# Fitting a nanobody to an IDEAL domain-containing protein

Covering a nonpolar surface is favorable, but stripping water from a charged group is costly unless a new partner takes its place. The site on this target, an IDEAL domain-containing protein from Bacillales, combined the two: its strands carried aliphatic and aromatic side chains, with acidic residues among them and in the adjoining loops.

Target sequence: MYTDERKEERKHVSWHEVLREIASLDGQERTLVHAAYGDHVDLVVSGGDAGYVLIQWKEYAREIRHYVLTTKQIDVEVTGRIITVEGEGLPVPADWAISLEQAIPLLGDLLQTCEQKENADLQWLLLETEPAQMS

Starting nanobody sequence: QVQLQESGGGLVQPGGSLRLSCAASGFTLFLYPMSWVRQAPGEGREWVSSIGWSSDNKYYADSVKGRFTIARDNVKNTLYLLMDSLKSDDTAVYYCARSGWYGGKPRFSYWGQGTQVTVSS

The two are predicted to dock like this:
């Protein structure tokens, strides 16, 4: 969110509510959920077509770390998949298209703890590290 | 290599319109919030507009509200600024910038080289 509403205004949304919104992504009516935890992290989940989503995590500390969740469970000959966001198709690498059903337990833990976890099939890919200071 | 290349600037009469483009390479535009920033001669940089991860999250400085529209084309990996009802005060170099949020404030990490907009009769 970019708009400065009020100094004391904070929206308290339970992790259950956020996870439910993520689970409702369908690539049609609901194609993006953005959840922010104070000034420290952003979670963005996009898509939902055929149950596949793009999952981004940004951490803000002395530097900004930008991650995408990836899967090892793809055919190496499949190079891309389309994720629909707000009616437009976004081509992404095939290993960035995550089964929502597979991701839900990991996302539930992430929303509760704000700690990245990995498993045998899913791993976080660091896309980029940026300076935390403005130019 | 992250690169942002602005284009579409030029000389235009007051009341005129321009569309600025910012072609992104080396990264997928959709993954990042994006902004337009301008700098008039002898002045500091002024934030103009931002677009968030959702295209419904569009923000404008008061000085351009209702006249400028930010847009994103994810297929072409290009950011746009549609400028209508241009005034002499809009004369500046316009930069696109890759941005983000921190504590509800925009942060700018990569900048283009800029494109000149001159509004003059």
């Amino acid at each position: 969110m970019y708009t400065d509403e009020r100094k004391e205004e904070r929206k308290h949304v339970s992790w259950h509510e956020v996870l439910r919104e993520i689970a409702s992504l369908d690539g049609q009516e609901r194609t993006l959920v953005h959840a922010a935890y104070g000034d420290h992290v952003d979670l963005v989940v996009s898509g939902g077509d055929a149950g596949y989503v793009l999952i981004q995590w940004k951490e803000y500390a002395r530097e900004i770390r930008h991650y995408v969740l990836t899967t090892k469970q793809i055919d190496v000959e499949v190079t891309g998949r389309i994720i629909t966001v707000e009616g437009e198709g976004l081509p992404v690498p095939a290993d960035w298209a995550i089964s929502l059903e597979q991701a839900i337990p990991l996302l539930g833990d992430l929303l509760q703890t704000c700690e990245q976890k990995e498993n045998a099939d899913l791993q976080w890919l660091l896309l980029e590290t940026e300076p935390a200071q403005m130019s | 290599q992250v690169q942002l290349q602005e284009s579409g600037g030029g000389l235009v009469q007051p009341g005129g319109s321009l569309r600025l483009s910012c072609a992104a390479s080396g990264f997928t535009l959709f993954l990042y919030p994006m902004s337009w920033v301008r700098q008039a001669p002898g002045e500091g940089r002024e934030w103009v507009s931002s677009i968030g991860w959702s295209s419904d999250n569009k923000y404008y400085a008061d000085s351009v509200k209702g006249r400028f529209t930010i847009a994103r084309d994810n297929v072409k990996n290009t950011l746009y600024l549609l400028m209508d009802s241009l005034k002499s005060d809009d004369t500046a170099v316009y930069y696109c910038a890759r941005s983000g949020w921190y504590g509800g404030k925009p942060r700018f990490s990569y900048w283009g080289q800029g494109t000149q907009v001159t509004v003059s009769s």

Residues are numbered sequentially along each chain, with no antibody numbering scheme. All structures and binding effects here were computed rather than measured, so read them as predictions.

## The three binding loops

The first mutant combined G103V and R107L in CDR3, the binder's third complementarity-determining region. The starting sequence had no reliable placement on the target, so the partners of Gly103 and Arg107 were unknown. Carrying both mutations, the binder was predicted to interact more weakly than the parent sequence. It could not be placed reliably either, leaving no contacts to explain the loss.

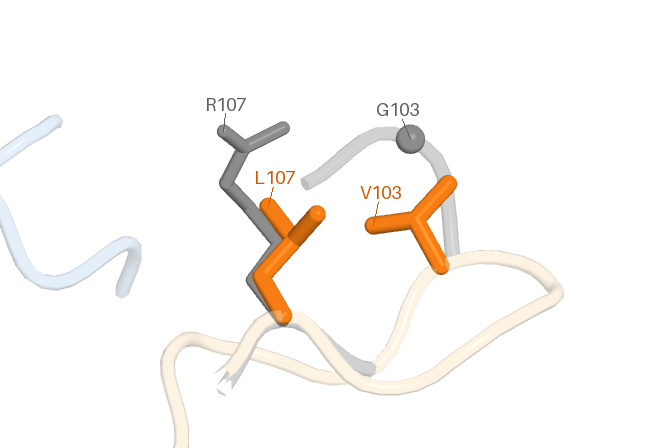
G103V and R107L, with no target residue near enough to draw; close-ups show old side chains in gray, new ones in orange and target residues in blue. Dashes in these pictures mark polar contacts in a single prediction; the discussion ignores those that don't recur across predictions.

Y59M in CDR2 and S109K in CDR3 replaced a tyrosine and a serine whose contacts were also unknown. Against the target, this mutant was expected to perform worse than the parent sequence. Its position remained uncertain, and neither mutation could be singled out.

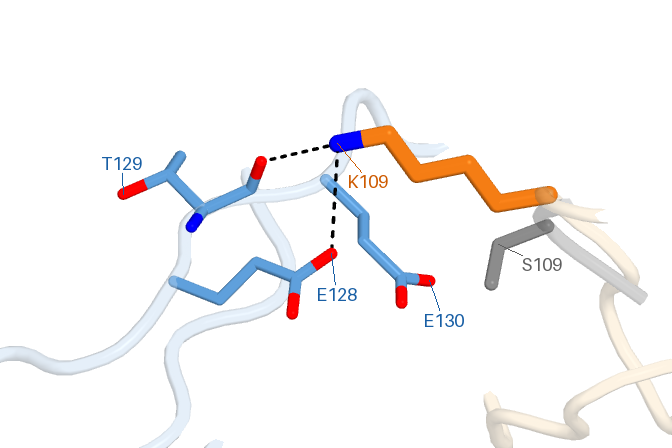
S109K with target residues Glu128, Thr129 and Glu130.

F30H put a more polar ring in place of Phe30 in CDR1, again with no assignable partners. The calculation suggested essentially unchanged binding. No dependable binding geometry emerged, and the starting sequence stayed the parent.

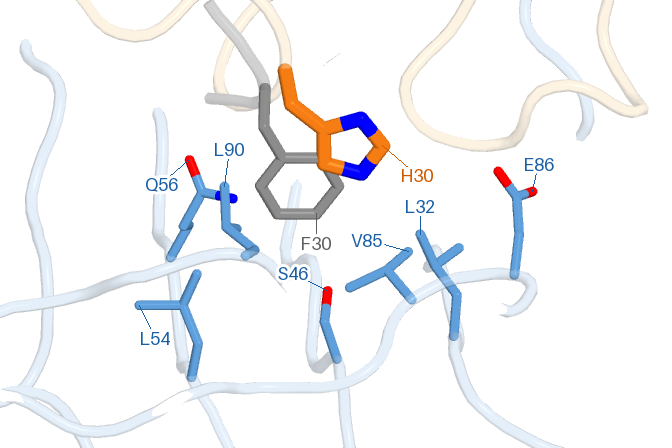
F30H with target residues including Leu32, Leu54 and Leu90.

N57E exchanged the neutral amide of Asn57 in CDR2, whose contacts were undefined, for a longer, acidic side chain. With it, the binder formed a far stronger predicted interaction than the parent sequence. The complex now had a well-defined geometry, in which Glu57 lay against the target's His34 and hydrogen-bonded to it. The extra reach and the carboxylate, a good acceptor, probably helped anchor the loop. N57E was carried forward.

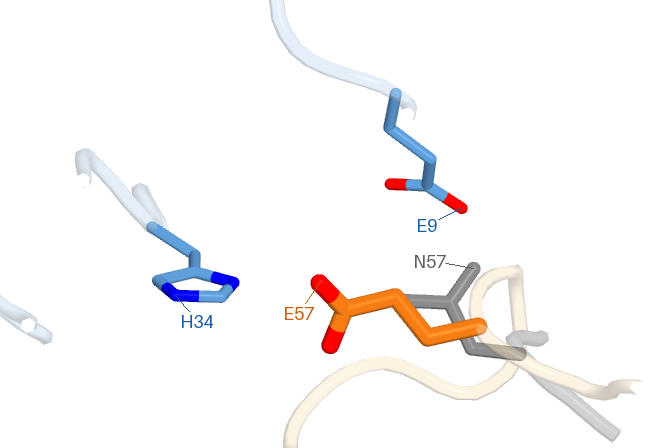
N57E with target residues Glu9 and His34.

## The target's Ile64, His66 and Glu86

Y32F and R107G came together. In CDR1, Tyr32 had rested on the target's His66 and hydrogen-bonded to its Glu128, while binder Arg107 had leaned on target Ile64. This mutant performed worse than the parent sequence in the prediction. Phe32 kept the His66 contact without the hydrogen bond, and Gly107 only grazed target Gln133. The binder shifted, bringing its Ser109 to target Glu130 and drawing its Leu31 off target Gln56. The missing hydroxyl, the lost packing or both could have been responsible.

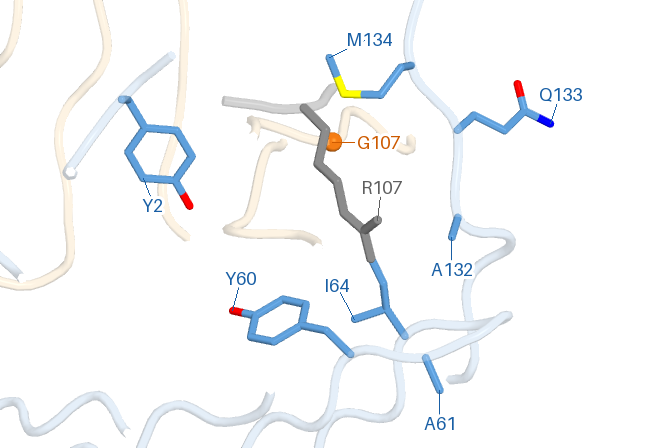
R107G with target residues including Ile64 and Gln133.

R107M alone replaced the arginine lying against target Ile64. Modeling suggested about the same binding, and the mutation was not kept. Met107 touched target Ile64 and Ala132, and binder Tyr102 met target Tyr60. The positive charge therefore seemed dispensable when a long side chain remained.

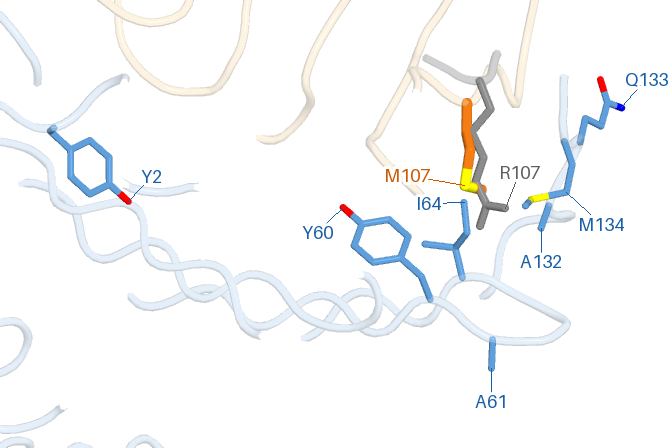
R107M with target residues including Tyr60, Ile64 and Ala132.

The next mutant paired S55K in CDR2 with G100V in CDR3. Ser55 had hydrogen-bonded to target Glu86 through both backbone and side chain, whereas Gly100 had lacked a consistent partner. Carrying the pair, the binder was predicted to bind more strongly than the parent sequence. Lys55 kept the backbone bond and lay along Glu86, and Val100 reached target Tyr60 and Ile64. A positive charge near an acidic loop and added nonpolar contact were both plausible benefits, though their shares could not be separated. Both mutations were carried forward.

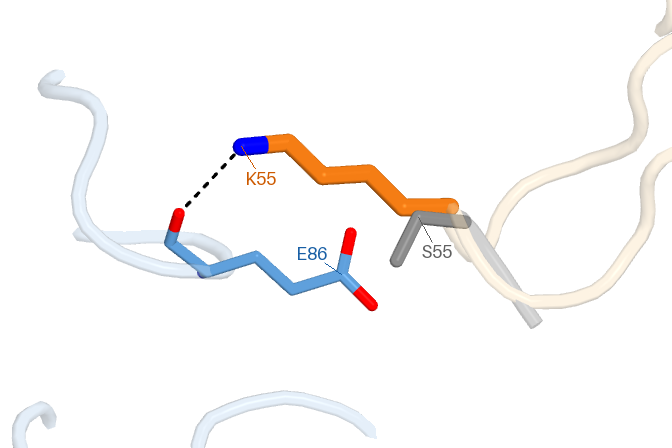
S55K with target residue Glu86.

## CDR1 and the target segment from Glu86 to Trp96

T28P and Y32Q both altered CDR1. Thr28 had only brushed target Leu90, while Tyr32 had contacted target His66 and Glu128, hydrogen-bonding to the latter. Against the target, this mutant was computed to do worse than the parent sequence. In a shifted complex, Pro28 touched target Trp96 and Gln32 hydrogen-bonded to target Lys58, but binder Glu57 lost its bond to target His34. The new contacts apparently did not repay the loss of the tyrosine's interactions and the disturbance to CDR2.

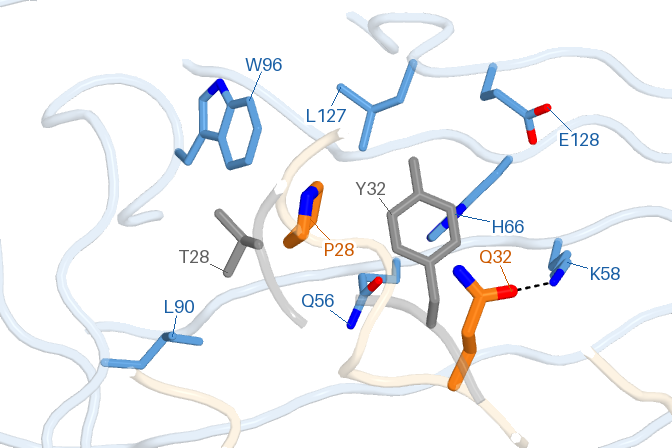
T28P and Y32Q with target residues including Lys58, His66, Trp96 and Glu128.

T28K and L31D placed charges where Thr28 had skimmed target Leu90 and Leu31 had sat against target Gln56. The calculation suggested much poorer binding, and the binder could no longer be positioned with confidence. Burying a carboxylate in place of leucine may have been costly, but the lysine could also have contributed.

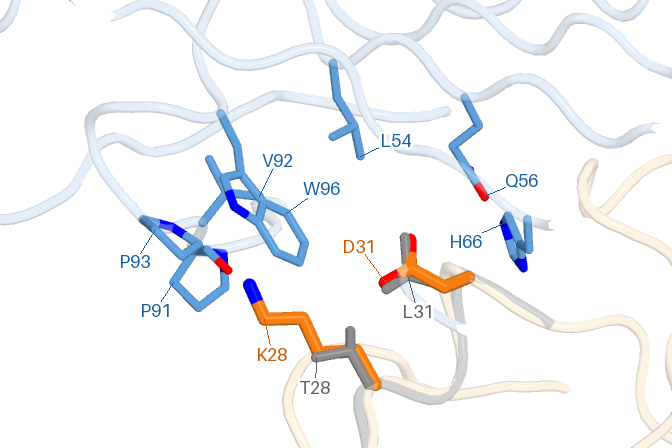
T28K and L31D, overlaid on the parent complex, with target residues including Gln56 and Trp96.

K55R exchanged one basic residue for another in CDR2, where Lys55 had held target Glu86 by packing and a backbone hydrogen bond. With arginine, the binder's predicted interaction roughly matched that of the parent sequence. Arg55 added a salt bridge to Glu86 and a hydrogen bond to that residue's backbone. Desolvating and ordering the side chain may have offset these gains. Lys55 stayed.

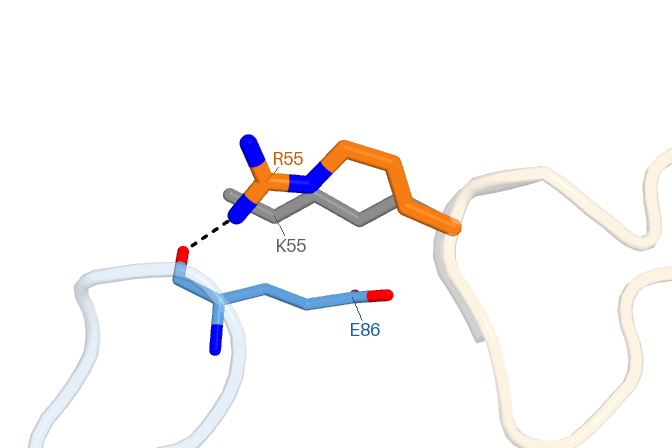
K55R with target residue Glu86.

T28P was then tried alone, replacing the threonine at the edge of target Leu90. This mutant was predicted to perform better than the parent sequence and was carried forward. Pro28 itself made no lasting contact. However, binder Phe30 traded target Leu32 and Val85 for Val92, and binder Ser54 and Lys55 settled against target Leu32 and Glu88, respectively. Proline restricts the backbone, so it probably acted through loop shape. The result also pointed to Y32Q as the liability in the earlier pair.

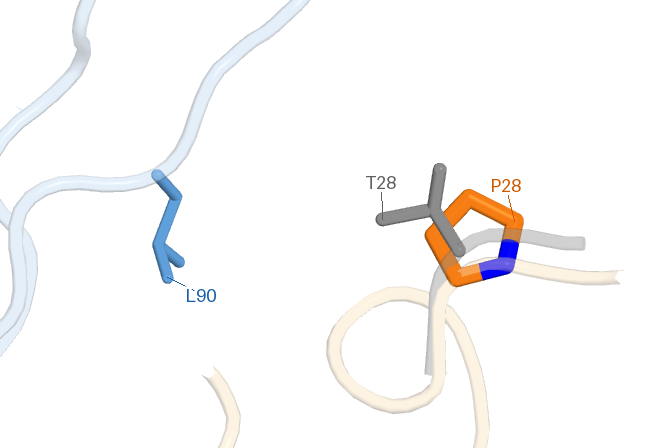
T28P with target residue Leu90.

## CDR2, CDR3 and the face around the target's His34

Y59H put a smaller ring where binder Tyr59 had touched target Glu5. Modeling suggested little change in binding, and the parent sequence was retained. His59 had no persistent partner, implying that the Glu5 contact contributed little.

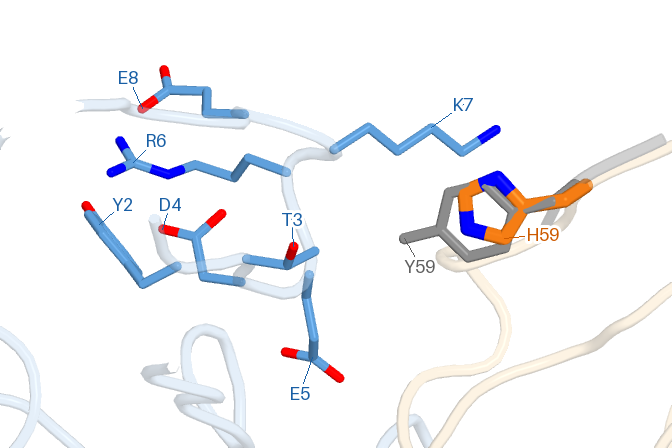
Y59H with target residues Tyr2 through Glu8.

W53S and E57L both changed CDR2. Trp53 had spanned the target's His34, Asp42, Val44 and Lys58 and hydrogen-bonded to its Gln56, while Glu57 had bonded to the same His34. Carrying both mutations, the binder formed a far weaker predicted interaction than the parent sequence, with no reliable geometry. Serine cannot cover the area of an indole, and a leucine side chain cannot accept a hydrogen bond, so either change might have unseated the loop.

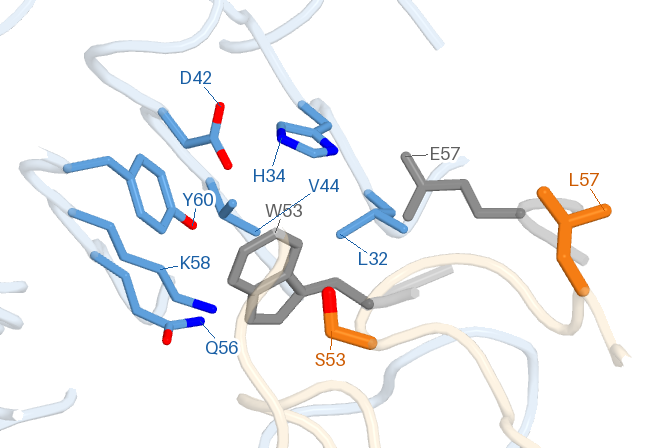
W53S and E57L with target residues including His34, Asp42, Val44, Gln56 and Lys58.

S54T added a methyl group to binder Ser54, which had touched target Leu32 and hydrogen-bonded to target Glu86. This mutant was expected to perform far worse than the parent sequence. Thr54 stayed against Leu32 but lost the hydrogen bond, and binder Phe30 and Lys55 lost their packing against target Val92 and Glu88, respectively. Branching at the beta carbon, next to the backbone, may have distorted a closely fitted loop.

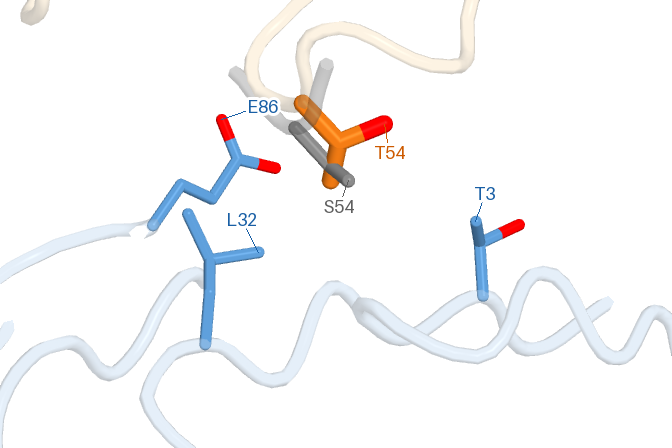
S54T with target residues Thr3, Leu32 and Glu86.

S54I came with W101K, replacing both the serine beside target Leu32 and Glu86 and a CDR3 tryptophan that had covered target Glu5 and Arg6. The calculation suggested much poorer binding. Ile54 contacted target Leu32, His34 and Val44, but Lys101 found no stable partner. The binder moved, parting its Trp53 from target His34 and its Tyr32 from target His66. Isoleucine, also beta-branched, may have crowded Trp53, although its effect could not be separated from that of losing Trp101.

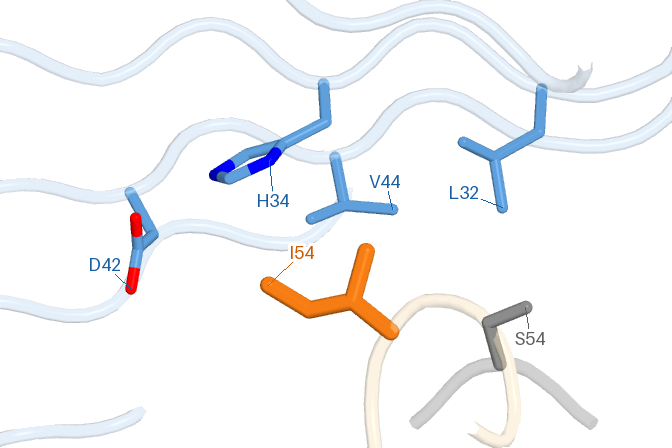
S54I, with the parent overlaid, beside target residues Leu32, His34, Asp42 and Val44.

S54R placed a long, charged side chain at the same serine, the partner of target Leu32 and Glu86. With it, the binder's computed interaction was about as strong as that of the parent sequence, which was retained. Arg54 touched Leu32 without bonding to Glu86, and binder Tyr32 gained packing against target Glu128. Neither size nor the lost hydrogen bond alone therefore seemed to explain the threonine result. Beta branching, which arginine lacks, fitted all three substitutions better.

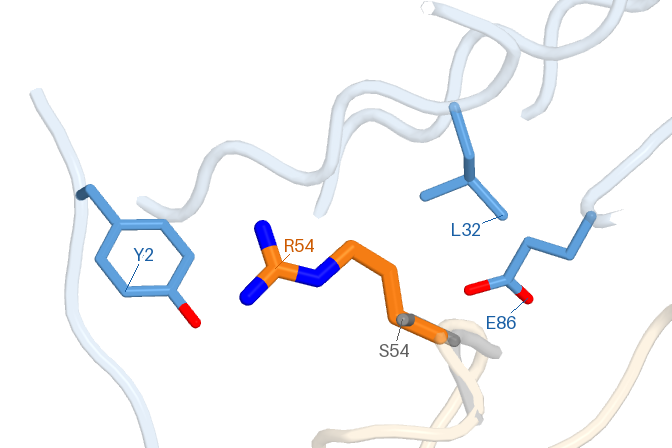
S54R with target residues Tyr2, Leu32 and Glu86.

G103S added a small side chain in CDR3, where Gly103 had made only glancing contact with target Asp39. This mutant was predicted to perform on par with the parent sequence and was not kept. Ser103 engaged Asp39 just as lightly, consistent with a peripheral position.

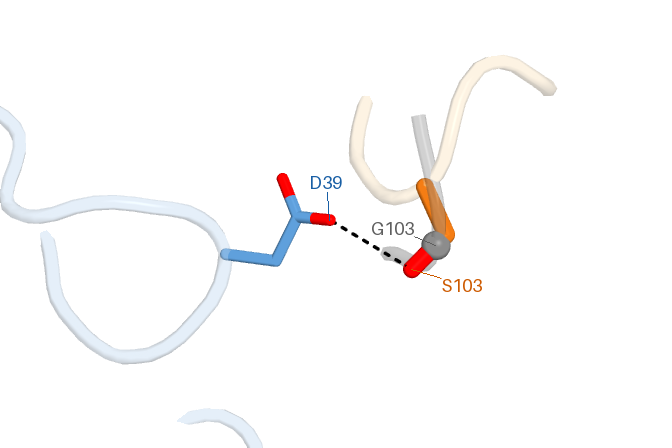
G103S with target residue Asp39.

## The whole interface

The best design of the series carried T28P, S55K, N57E and G100V. It formed a confidently modeled complex and ranked far above the start in predicted binding.

Final sequence: QVQLQESGGGLVQPGGSLRLSCAASGFPLFLYPMSWVRQAPGEGREWVSSIGWSKDEKYYADSVKGRFTIARDNVKNTLYLLMDSLKSDDTAVYYCARSVWYGGKPRFSYWGQGTQVTVSS

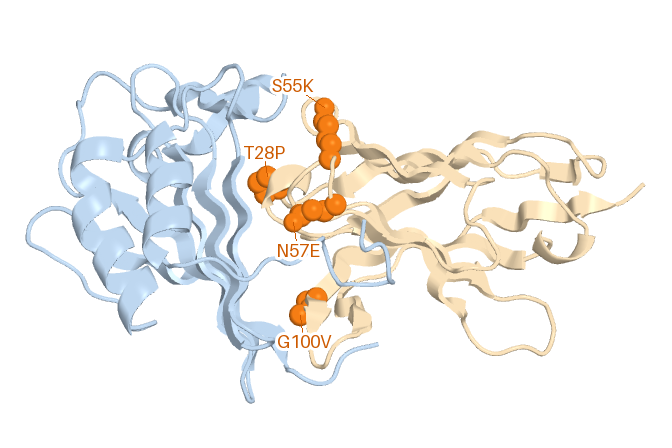
The final complex, with the target in pale blue, the binder in pale orange and side chains differing from the start as orange spheres.

The predictions favored a binder anchored through CDR2. The clearest evidence supported glutamate at position 57, bonded to target His34. Beside it, the preferred loop had the broad aromatic Trp53, serine or arginine at 54, and lysine or arginine at 55, near the target's Glu86 and Glu88.

In CDR1, they favored proline at 28 and tyrosine at 32, its ring against target His66 and its hydroxyl suited to target Glu128. Nonpolar contact came from binder Phe30 on target Leu54, Leu90 and Val92, binder Leu31 on target Gln56 and Trp96, and binder Val100 on target Ile64. The binder's Trp101 covered target Glu5 and Arg6, and its Arg98 formed salt bridges with target Glu128 and Glu130. None of these last five binder residues was tested alone in a well-defined complex.

The predictions argued against beta branching at binder position 54 and against glutamine at 32. Less certainly, because the mutations came in pairs, they disfavored a charge at 31 or 101, a small residue at 53, a nonpolar one at 57 and glycine at 107. Overall, they favored side chains that preserved the fit of the binder's Tyr32, Trp53 and Glu57 against the target's His66 and His34.